Client: A glutamine on one of the target's helices meets three side chains from my nanobody's CDR2. The target is a metal-sulfur cluster assembly factor from Terriglobus.

Target sequence: MLSEAEVLEALRVCYDPELRVNIVDMGRVQSVHVAVDTEAPGNDRRVKVTVDLLPREEQQDAMLSALITNRLLGIYQISRTTVNLLEEPAWSPERMSDAARRELSKQRGLIQLGN

Starting nanobody: QVQLQESGGGLVQAGGSLRLSCAASGSISPNNVMGWYRQAPGKEREFVAGITNTGYTDYADSVKGRFTISRDNAKNTVYLQMNSLKPEDTAVYYCAVHLFRKTKGGGVTKRIEPYWGQGTQVTVSS

Modelled complex:
Amino acid sequence: MLSEAEVLEALRVCYDPELRVNIVDMGRVQSVHVAVDTEAPGNDRRVKVTVDLLPREEQQDAMLSALITNRLLGIYQISRTTVNLLEEPAWSPERMSDAARRELSKQRGLIQLGN
Amino acid sequence: QVQLQESGGGLVQAGGSLRLSCAASGSISPNNVMGWYRQAPGKEREFVAGITNTGYTDYADSVKGRFTISRDNAKNTVYLQMNSLKPEDTAVYYCAVHLFRKTKGGGVTKRIEPYWGQGTQVTVSS
């Protein structure tokens, strides 16, 4: 059965539209929940997936939610997807992993011309 | 409910251009994201471009600078201008609209519901 860790890994190809850092390392994903979809017709081991996102910015959150939905649609074990935008807490930079911080530094051009 | 009508696909030589259109009809909430996705044979469906109702856009890296997404909110129609087409752009192109629904309580403000078109074939010959 598809695991929550496997779903979370699949989300690493989803990038924040503004910062261009993957949403997992950015700390945007509060939780992933995977449950057997007992209402799905056909094959066993189909699952329904819920992704809870920390809010950041309305337009960015809208685009990101669409990207997540599309990414998960391509996984054949998933029969249903729900993306929830949480009321709180708001995302903050303290949630970023070290990998996300390195990626952001590369994009901001912190490598000075005098290198 | 929501229906999506795609048009503009076809066969074109490498370096050429196509313009895709997709009109959405039915119960379209004001807060939405329209976009284009594509699926080549043997590949997963991938994001191409998206646009919010306020005009905020995003593009896949593989199409930046070549493709332009736009929309006409009065017509609930999204467009994809595809320039400098390459054989690797060959795919079925799908229009999508993602509607936001406000929720009542439970610590969640919005949920996202996707709707898809039937797809239109784009073939780029070398």
């Amino acid at each position: 059965m598809l695991s929550e860790a496997e779903v979370l890994e699949a989300l690493r190809v989803c990038y924040d539209p503004e910062l261009r850092v993957n949403i997992v390392d950015m700390g945007r994903v509060q939780s992933v929940h995977v449950a057997v979809d007992t209402e799905a017709p056909g094959n066993d081991r189909r699952v329904k997936v819920t992704v809870d996102l920390l809010p950041r910015e309305e337009q960015q959150d809208a685009m990101l939610s669409a990207l997540i939905t599309n990414r998960l649609l391509g996984i054949y074990q998933i029969s249903r997807t729900t993306v929830n935008l949480l009321e709180e807490p708001a995302w903050s930079p303290e949630r970023m992993s070290d990998a996300a911080r390195r990626e952001l530094s590369k994009q901001r051009g912190l490598i000075q011309l005098g290198n | 409910q929501v229906q999506l009508q795609e048009s503009g696909g076809g066969l074109v030589q490498a370096g050429g251009s196509l313009r895709l259109s997709c009109a959405a009809s039915g119960s379209i909430s004001p807060n939405n994201v329209m976009g284009w996705y594509r699926q080549a044979p043997g590949k997963e469906r991938e994001f191409v471009a998206g646009i919010t109702n306020t005009g905020y856009t995003d593009y896949a890296d593989s199409v930046k600078g070549r493709f332009t997404i736009s929309r006409d909110n009065a017509k609930n129609t999204v467009y994809l201008q595809m320039n400098s087409l390459k054989p690797e752009d060959t795919a079925v192109y799908y229009c999508a609209v993602h509607l936001f629904r406000k929720t009542k309580g439970g610590g969640v403000t919005k949920r996202i519901e996707p709707y898809w078109g039937q797809g239109t074939q784009v073939t780029v010959s070398s």

Numbering runs sequentially along each chain, without an antibody scheme. What surrounds that glutamine?

Consultant: All the structures and outcomes here are computed, so experiments could tell a different story. The glutamine is target Gln59, in a helical stretch that includes Glu58, Ala62, Met63 and Ala66. The binder's CDR1 and CDR2 meet one end of this stretch, and its framework covers Leu67, Asn70 and Leu73 farther along. CDR3 also runs beside a target strand, making backbone hydrogen bonds to Leu85 and to Glu87 just beyond it.

Client: What does Lys110Phe do in the binder's CDR3?

Consultant: It is about level with the start by the score, so it is not adopted. Phenylalanine gives up the salt bridge to target Glu58 but keeps the packing and backbone hydrogen bond with Leu85. The charge therefore seems dispensable.

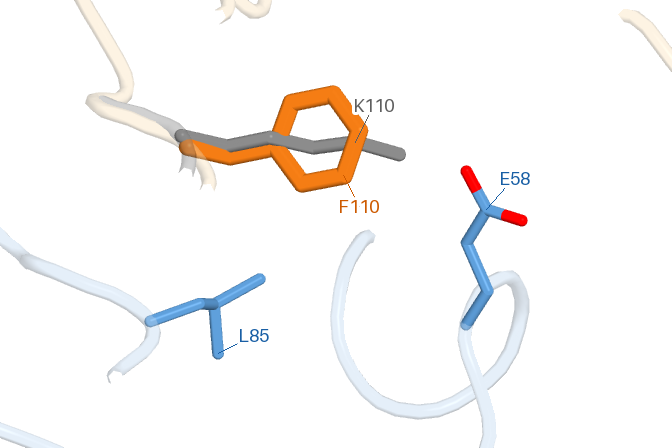
Lys110Phe beside target Glu58 and Leu85, with the old side chain gray, the new one orange and target residues blue. These views use one predicted model apiece and draw its polar contacts as dashes; the text goes by what most predictions agree on, which may be fewer bonds.

Client: And Val108Thr, in the same loop?

Consultant: The model makes this variant less likely to bind, and valine stays. Valine rests on target Asn84, whereas threonine touches Glu87 instead, and binder Thr52 stops packing on Gln59. The two side chains have similar shapes, so trading a methyl for a hydroxyl may be what unsettles the fit.

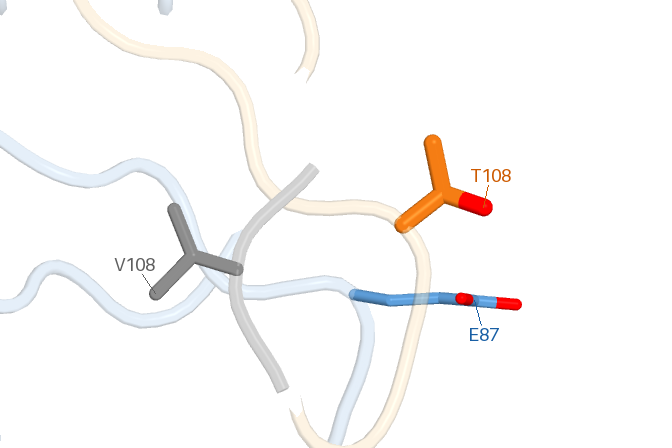
Val108Thr near target Glu87, with the old binder laid onto the new pose.

Client: How does Val33Ile in CDR1 fare?

Consultant: It is inferior by the score and is dropped. Isoleucine keeps valine's contacts with target Ala62 and Met63 and reaches Ala66, but binder Thr52 again loses its packing on Gln59. An extra carbon facing the helix may push neighboring residues out of place.

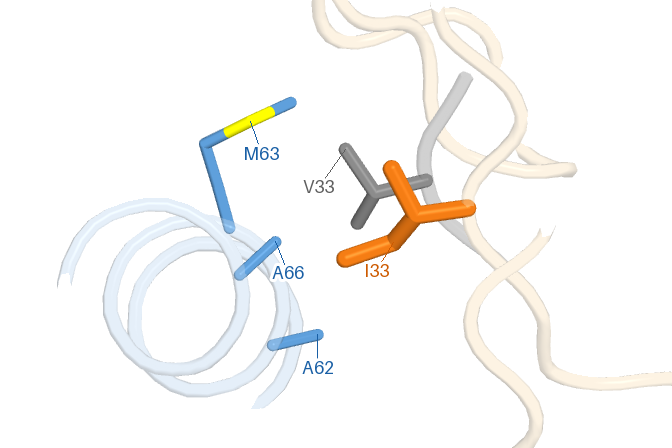
Val33Ile with target Ala62, Met63 and Ala66.

Client: What about Asn31Leu, also in CDR1?

Consultant: That mutation is predicted to strengthen binding, and the variant becomes the working design. Asparagine hydrogen-bonds to target Glu58, while leucine packs against both Glu58 and Ala62. Even glutamate has a nonpolar stem, and covering it along with the alanine may be worth more than a hydrogen bond that water can replace.

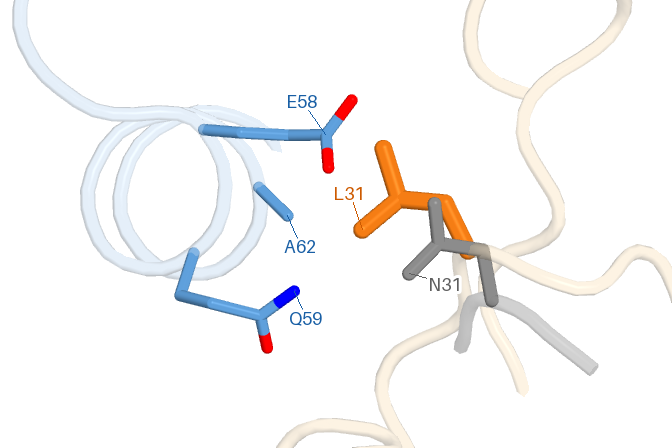
Asn31Leu among target Glu58, Gln59 and Ala62.

Client: What happens with Phe100Leu in CDR3?

Consultant: It is superior by the score and joins Leu31 in the working design. Phenylalanine touches target Ala62, Ser65 and Leu85, and leucine keeps only Ala62 and Leu85. The contacts alone don't explain the gain, though a smaller, flexible side chain may settle more easily between helix and strand.

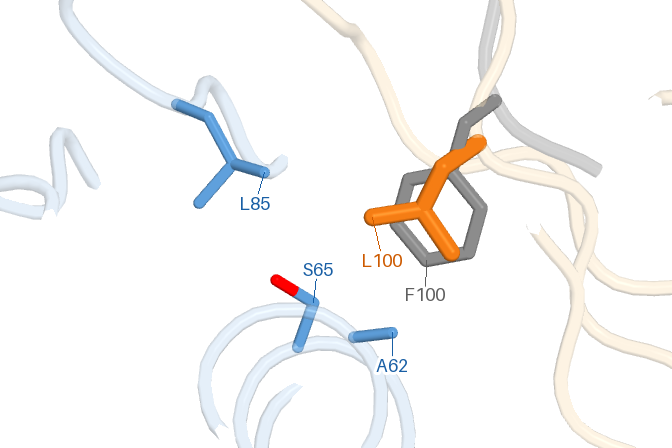
Phe100Leu with target Ala62, Ser65 and Leu85.

Client: And His98Phe, nearby in CDR3?

Consultant: Predicted binding is essentially unchanged, so histidine remains. Either ring lies against target Ala66 and Thr69, suggesting that this spot uses a ring's shape and cares little about its polarity.

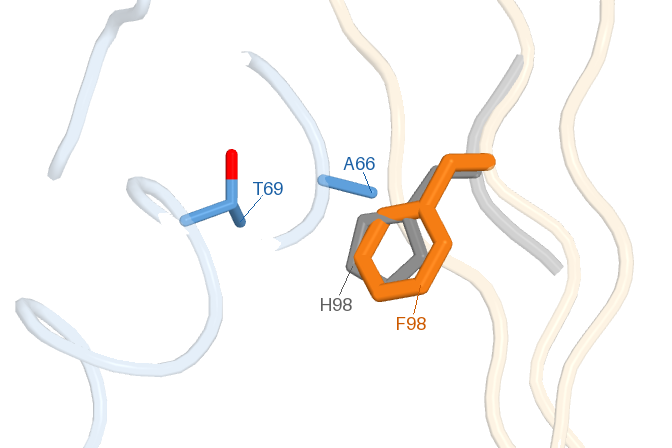
His98Phe against target Ala66 and Thr69.

Client: How about Asp58Ala/Lys110Gly, in CDR2 and CDR3?

Consultant: The pair is far inferior by the score, and neither is kept. Alanine touches target Met63 as aspartate does, but glycine loses both the packing and the backbone bond with Leu85. Binder Gly107 also lets go of Glu87, despite a new salt bridge from binder Lys102 to target Glu58. Glycine's flexibility could loosen the strand pairing, though the two mutations cannot be judged separately.

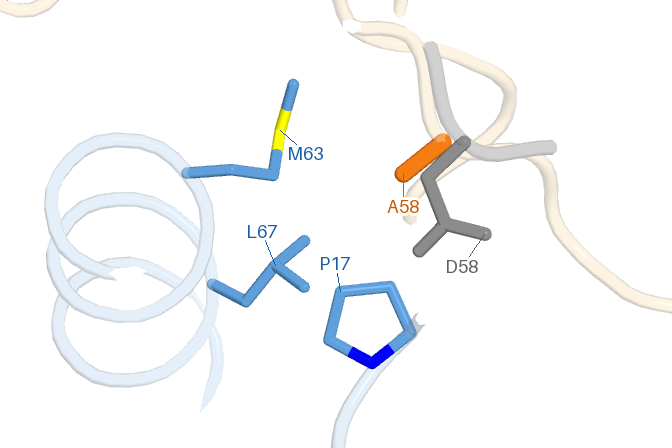
Asp58Ala with target Pro17, Met63 and Leu67.

Client: Back in CDR1, what does Val33Leu do?

Consultant: It makes binding much less likely, by the model, and is set aside. In the working design, valine sits on target Ala62, Met63 and Ala66. With leucine there is no reliable placement of the binder, so no new contacts can be described. Taken with isoleucine, this suggests little room for anything larger than valine.

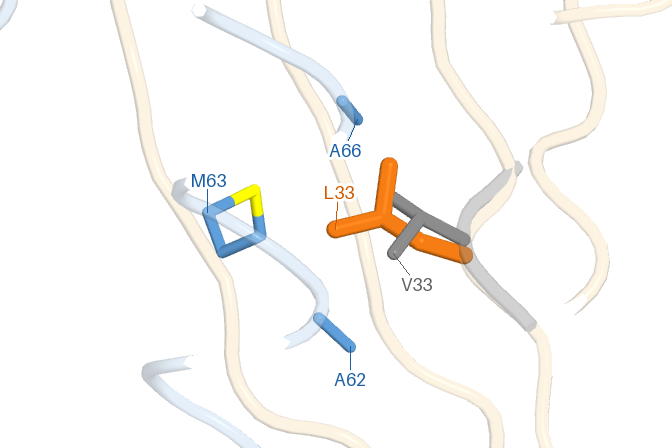
Val33Leu laid onto the earlier design's pose, beside target Ala62, Met63 and Ala66.

Client: And Ile112Leu in CDR3?

Consultant: This is predicted to weaken binding greatly, so isoleucine stays. It packs on target Ser65, Ala66 and Val83, and its backbone bonds to Val83. Leucine holds no lasting contact, the binder shifts, and backbone bonds from binder Gly107 and Thr109 to the target disappear. Since the two are isomers, shape is the likely cause: isoleucine branches next to the backbone, which suits an extended strand.

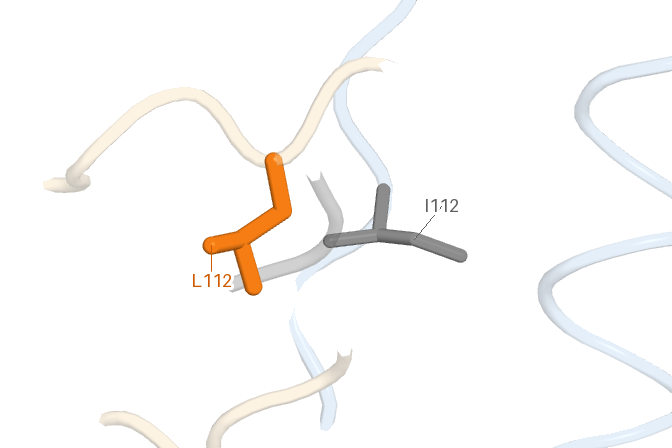
Ile112Leu with the old binder laid onto the new pose, where no target residue is close enough to be drawn.

Client: What comes of Thr54Arg/Asp58Leu, both in CDR2?

Consultant: This variant is more likely to bind, by the model, and both mutations enter the working design. Like threonine, arginine packs on target Gln59, but it hydrogen-bonds through its backbone. Binder Asn53 gains a bond to Gln59, while Tyr56 stops packing there. Leu58 adds target Pro17 to aspartate's contact with Met63, plausibly a good match for two nonpolar residues. Neither mutation can take the credit alone.

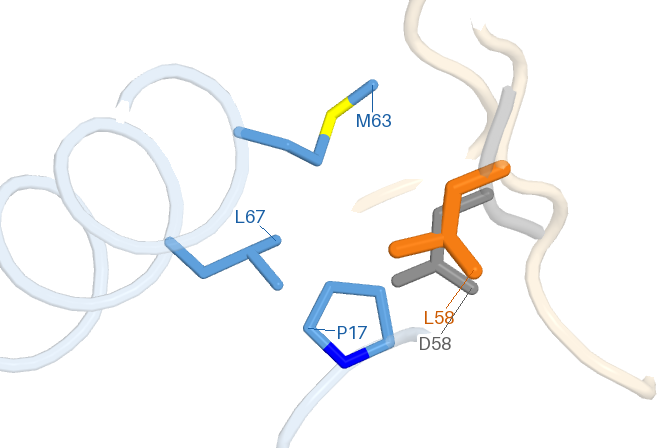
Asp58Leu with target Pro17, Met63 and Leu67.

Client: And Leu100Val/Arg111Pro in CDR3?

Consultant: The score barely distinguishes it from the working design, which stands. Valine retains target Ala62 and Leu85. Proline trades arginine's packing on Thr82 and hydrogen bond to Asn84 for contact with target Arg80. The binder shifts and its Gly107 loses the bond to Glu87, while its Lys102 reaches target Glu58 and Leu85. Gains and losses may cancel.

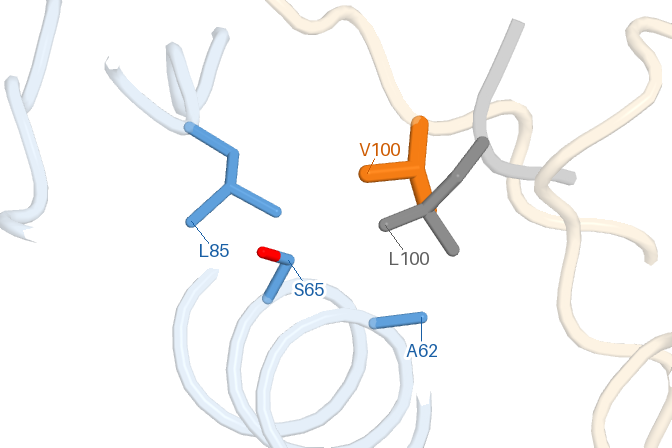
Leu100Val with target Ala62, Ser65 and Leu85.

Client: How does Leu31Ser/Thr52Asn do, across CDR1 and CDR2?

Consultant: Binding is predicted to be much weaker, and neither is carried forward. Serine hydrogen-bonds to target Glu58 and Gln59 but lacks leucine's contact with Ala62. Asn52 abandons threonine's hold on Gln59 and touches Met63. In the framework, binder Phe47 and Trp116 come off target Leu67 and Leu73. New polar contacts, including a salt bridge from binder Arg54 to target Glu57, apparently cannot repay these losses.

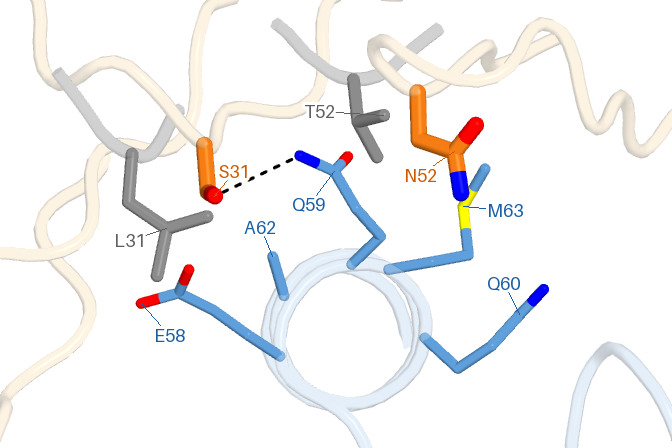
Leu31Ser/Thr52Asn among target Glu58, Gln59, Ala62 and Met63.

Client: What about Leu31Phe/Thr52Arg at the same positions?

Consultant: By the score it is far inferior, leaving the working design as it is. Phenylalanine finds no stable partner in place of target Glu58 and Ala62. Arg52 still bonds to Gln59 and touches Ala62, but binder Asn53 and Arg54 both lose Gln59. The larger side chains may crowd this end of the helix, though either could be responsible.

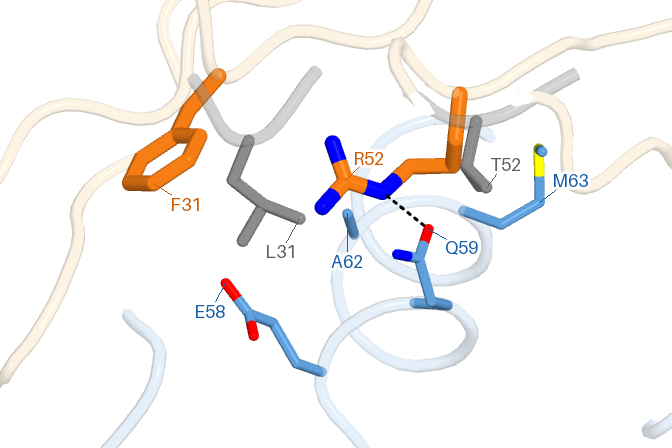
Leu31Phe/Thr52Arg with target Glu58, Gln59, Ala62 and Met63.

Client: And Thr52Asn/Gly107Thr, in CDR2 and CDR3?

Consultant: The model finds binding far less likely, so both are discarded. Asn52 bonds to the backbone of target Gln59 without threonine's packing, and binder Arg54 loses its own bond to that residue. Thr107 lacks glycine's backbone bond to Glu87, perhaps because the loop needs a bend that glycine makes easily. Both ends of the interface are disturbed, so the blame cannot be divided.

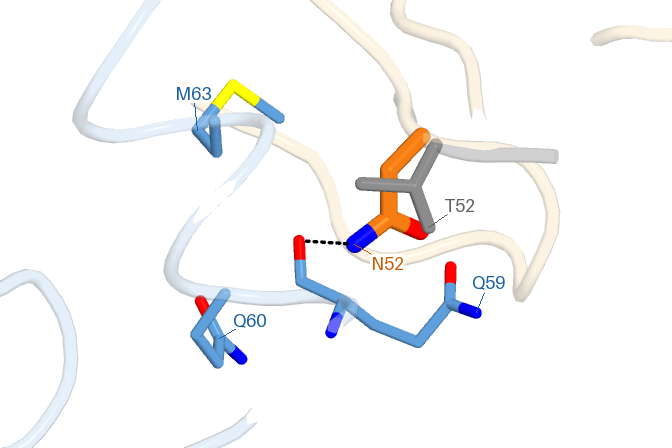
Thr52Asn near target Gln59, Gln60 and Met63.

Client: What does Arg54Gln/Ile112Phe do in those two loops?

Consultant: It is predicted to weaken binding and is not taken up. Glutamine reproduces arginine's contacts with target Gln59. Phe112 keeps Ser65 and the backbone bond to Val83, but swaps packing on Ala66 and Val83 for Ala62. Binder Leu100 stops touching Leu85, and Thr109 loses one bond to it. That points toward the ring fitting poorly between helix and strand, although it is not tested alone.

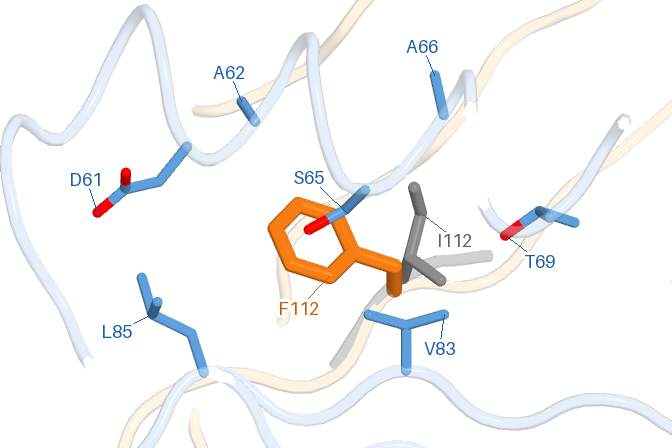
Ile112Phe among target Ala62, Ser65, Ala66, Val83 and Leu85.

Client: Which design comes out best overall?

Consultant: The one carrying Asn31Leu/Thr54Arg/Asp58Leu/Phe100Leu. It is far superior to the start by the score, and its interface is predicted with confidence.

Final nanobody: QVQLQESGGGLVQAGGSLRLSCAASGSISPLNVMGWYRQAPGKEREFVAGITNRGYTLYADSVKGRFTISRDNAKNTVYLQMNSLKPEDTAVYYCAVHLLRKTKGGGVTKRIEPYWGQGTQVTVSS

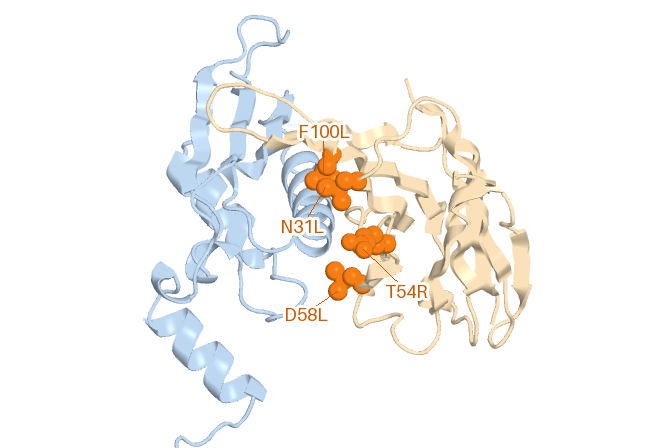
The final complex, with the target pale blue, the binder pale orange and side chains that differ from the start as orange spheres.

Client: So what does this target want from a binder?

Consultant: The predictions favor closely fitted aliphatic side chains over the helix around target Ala62 and Ala66: leucine at binder positions 31 and 100, valine at 33 and isoleucine at 112. On paired evidence only, they also favor Leu58 against target Pro17 and Met63, and Thr52 and Arg54 around Gln59. Either ring tried serves at binder position 98, and framework Phe47 and Trp116 cover target Leu67 and Leu73.

They also favor keeping CDR3's backbone paired with target Val83, Leu85 and Glu87, with binder Gly107, Val108 and Thr109 in place and a substantial side chain, not necessarily charged, at 110. The changes to avoid are extra bulk at 33, a different shape at 112, a hydroxyl at 108, and giving up nonpolar packing for exposed hydrogen bonds or salt bridges.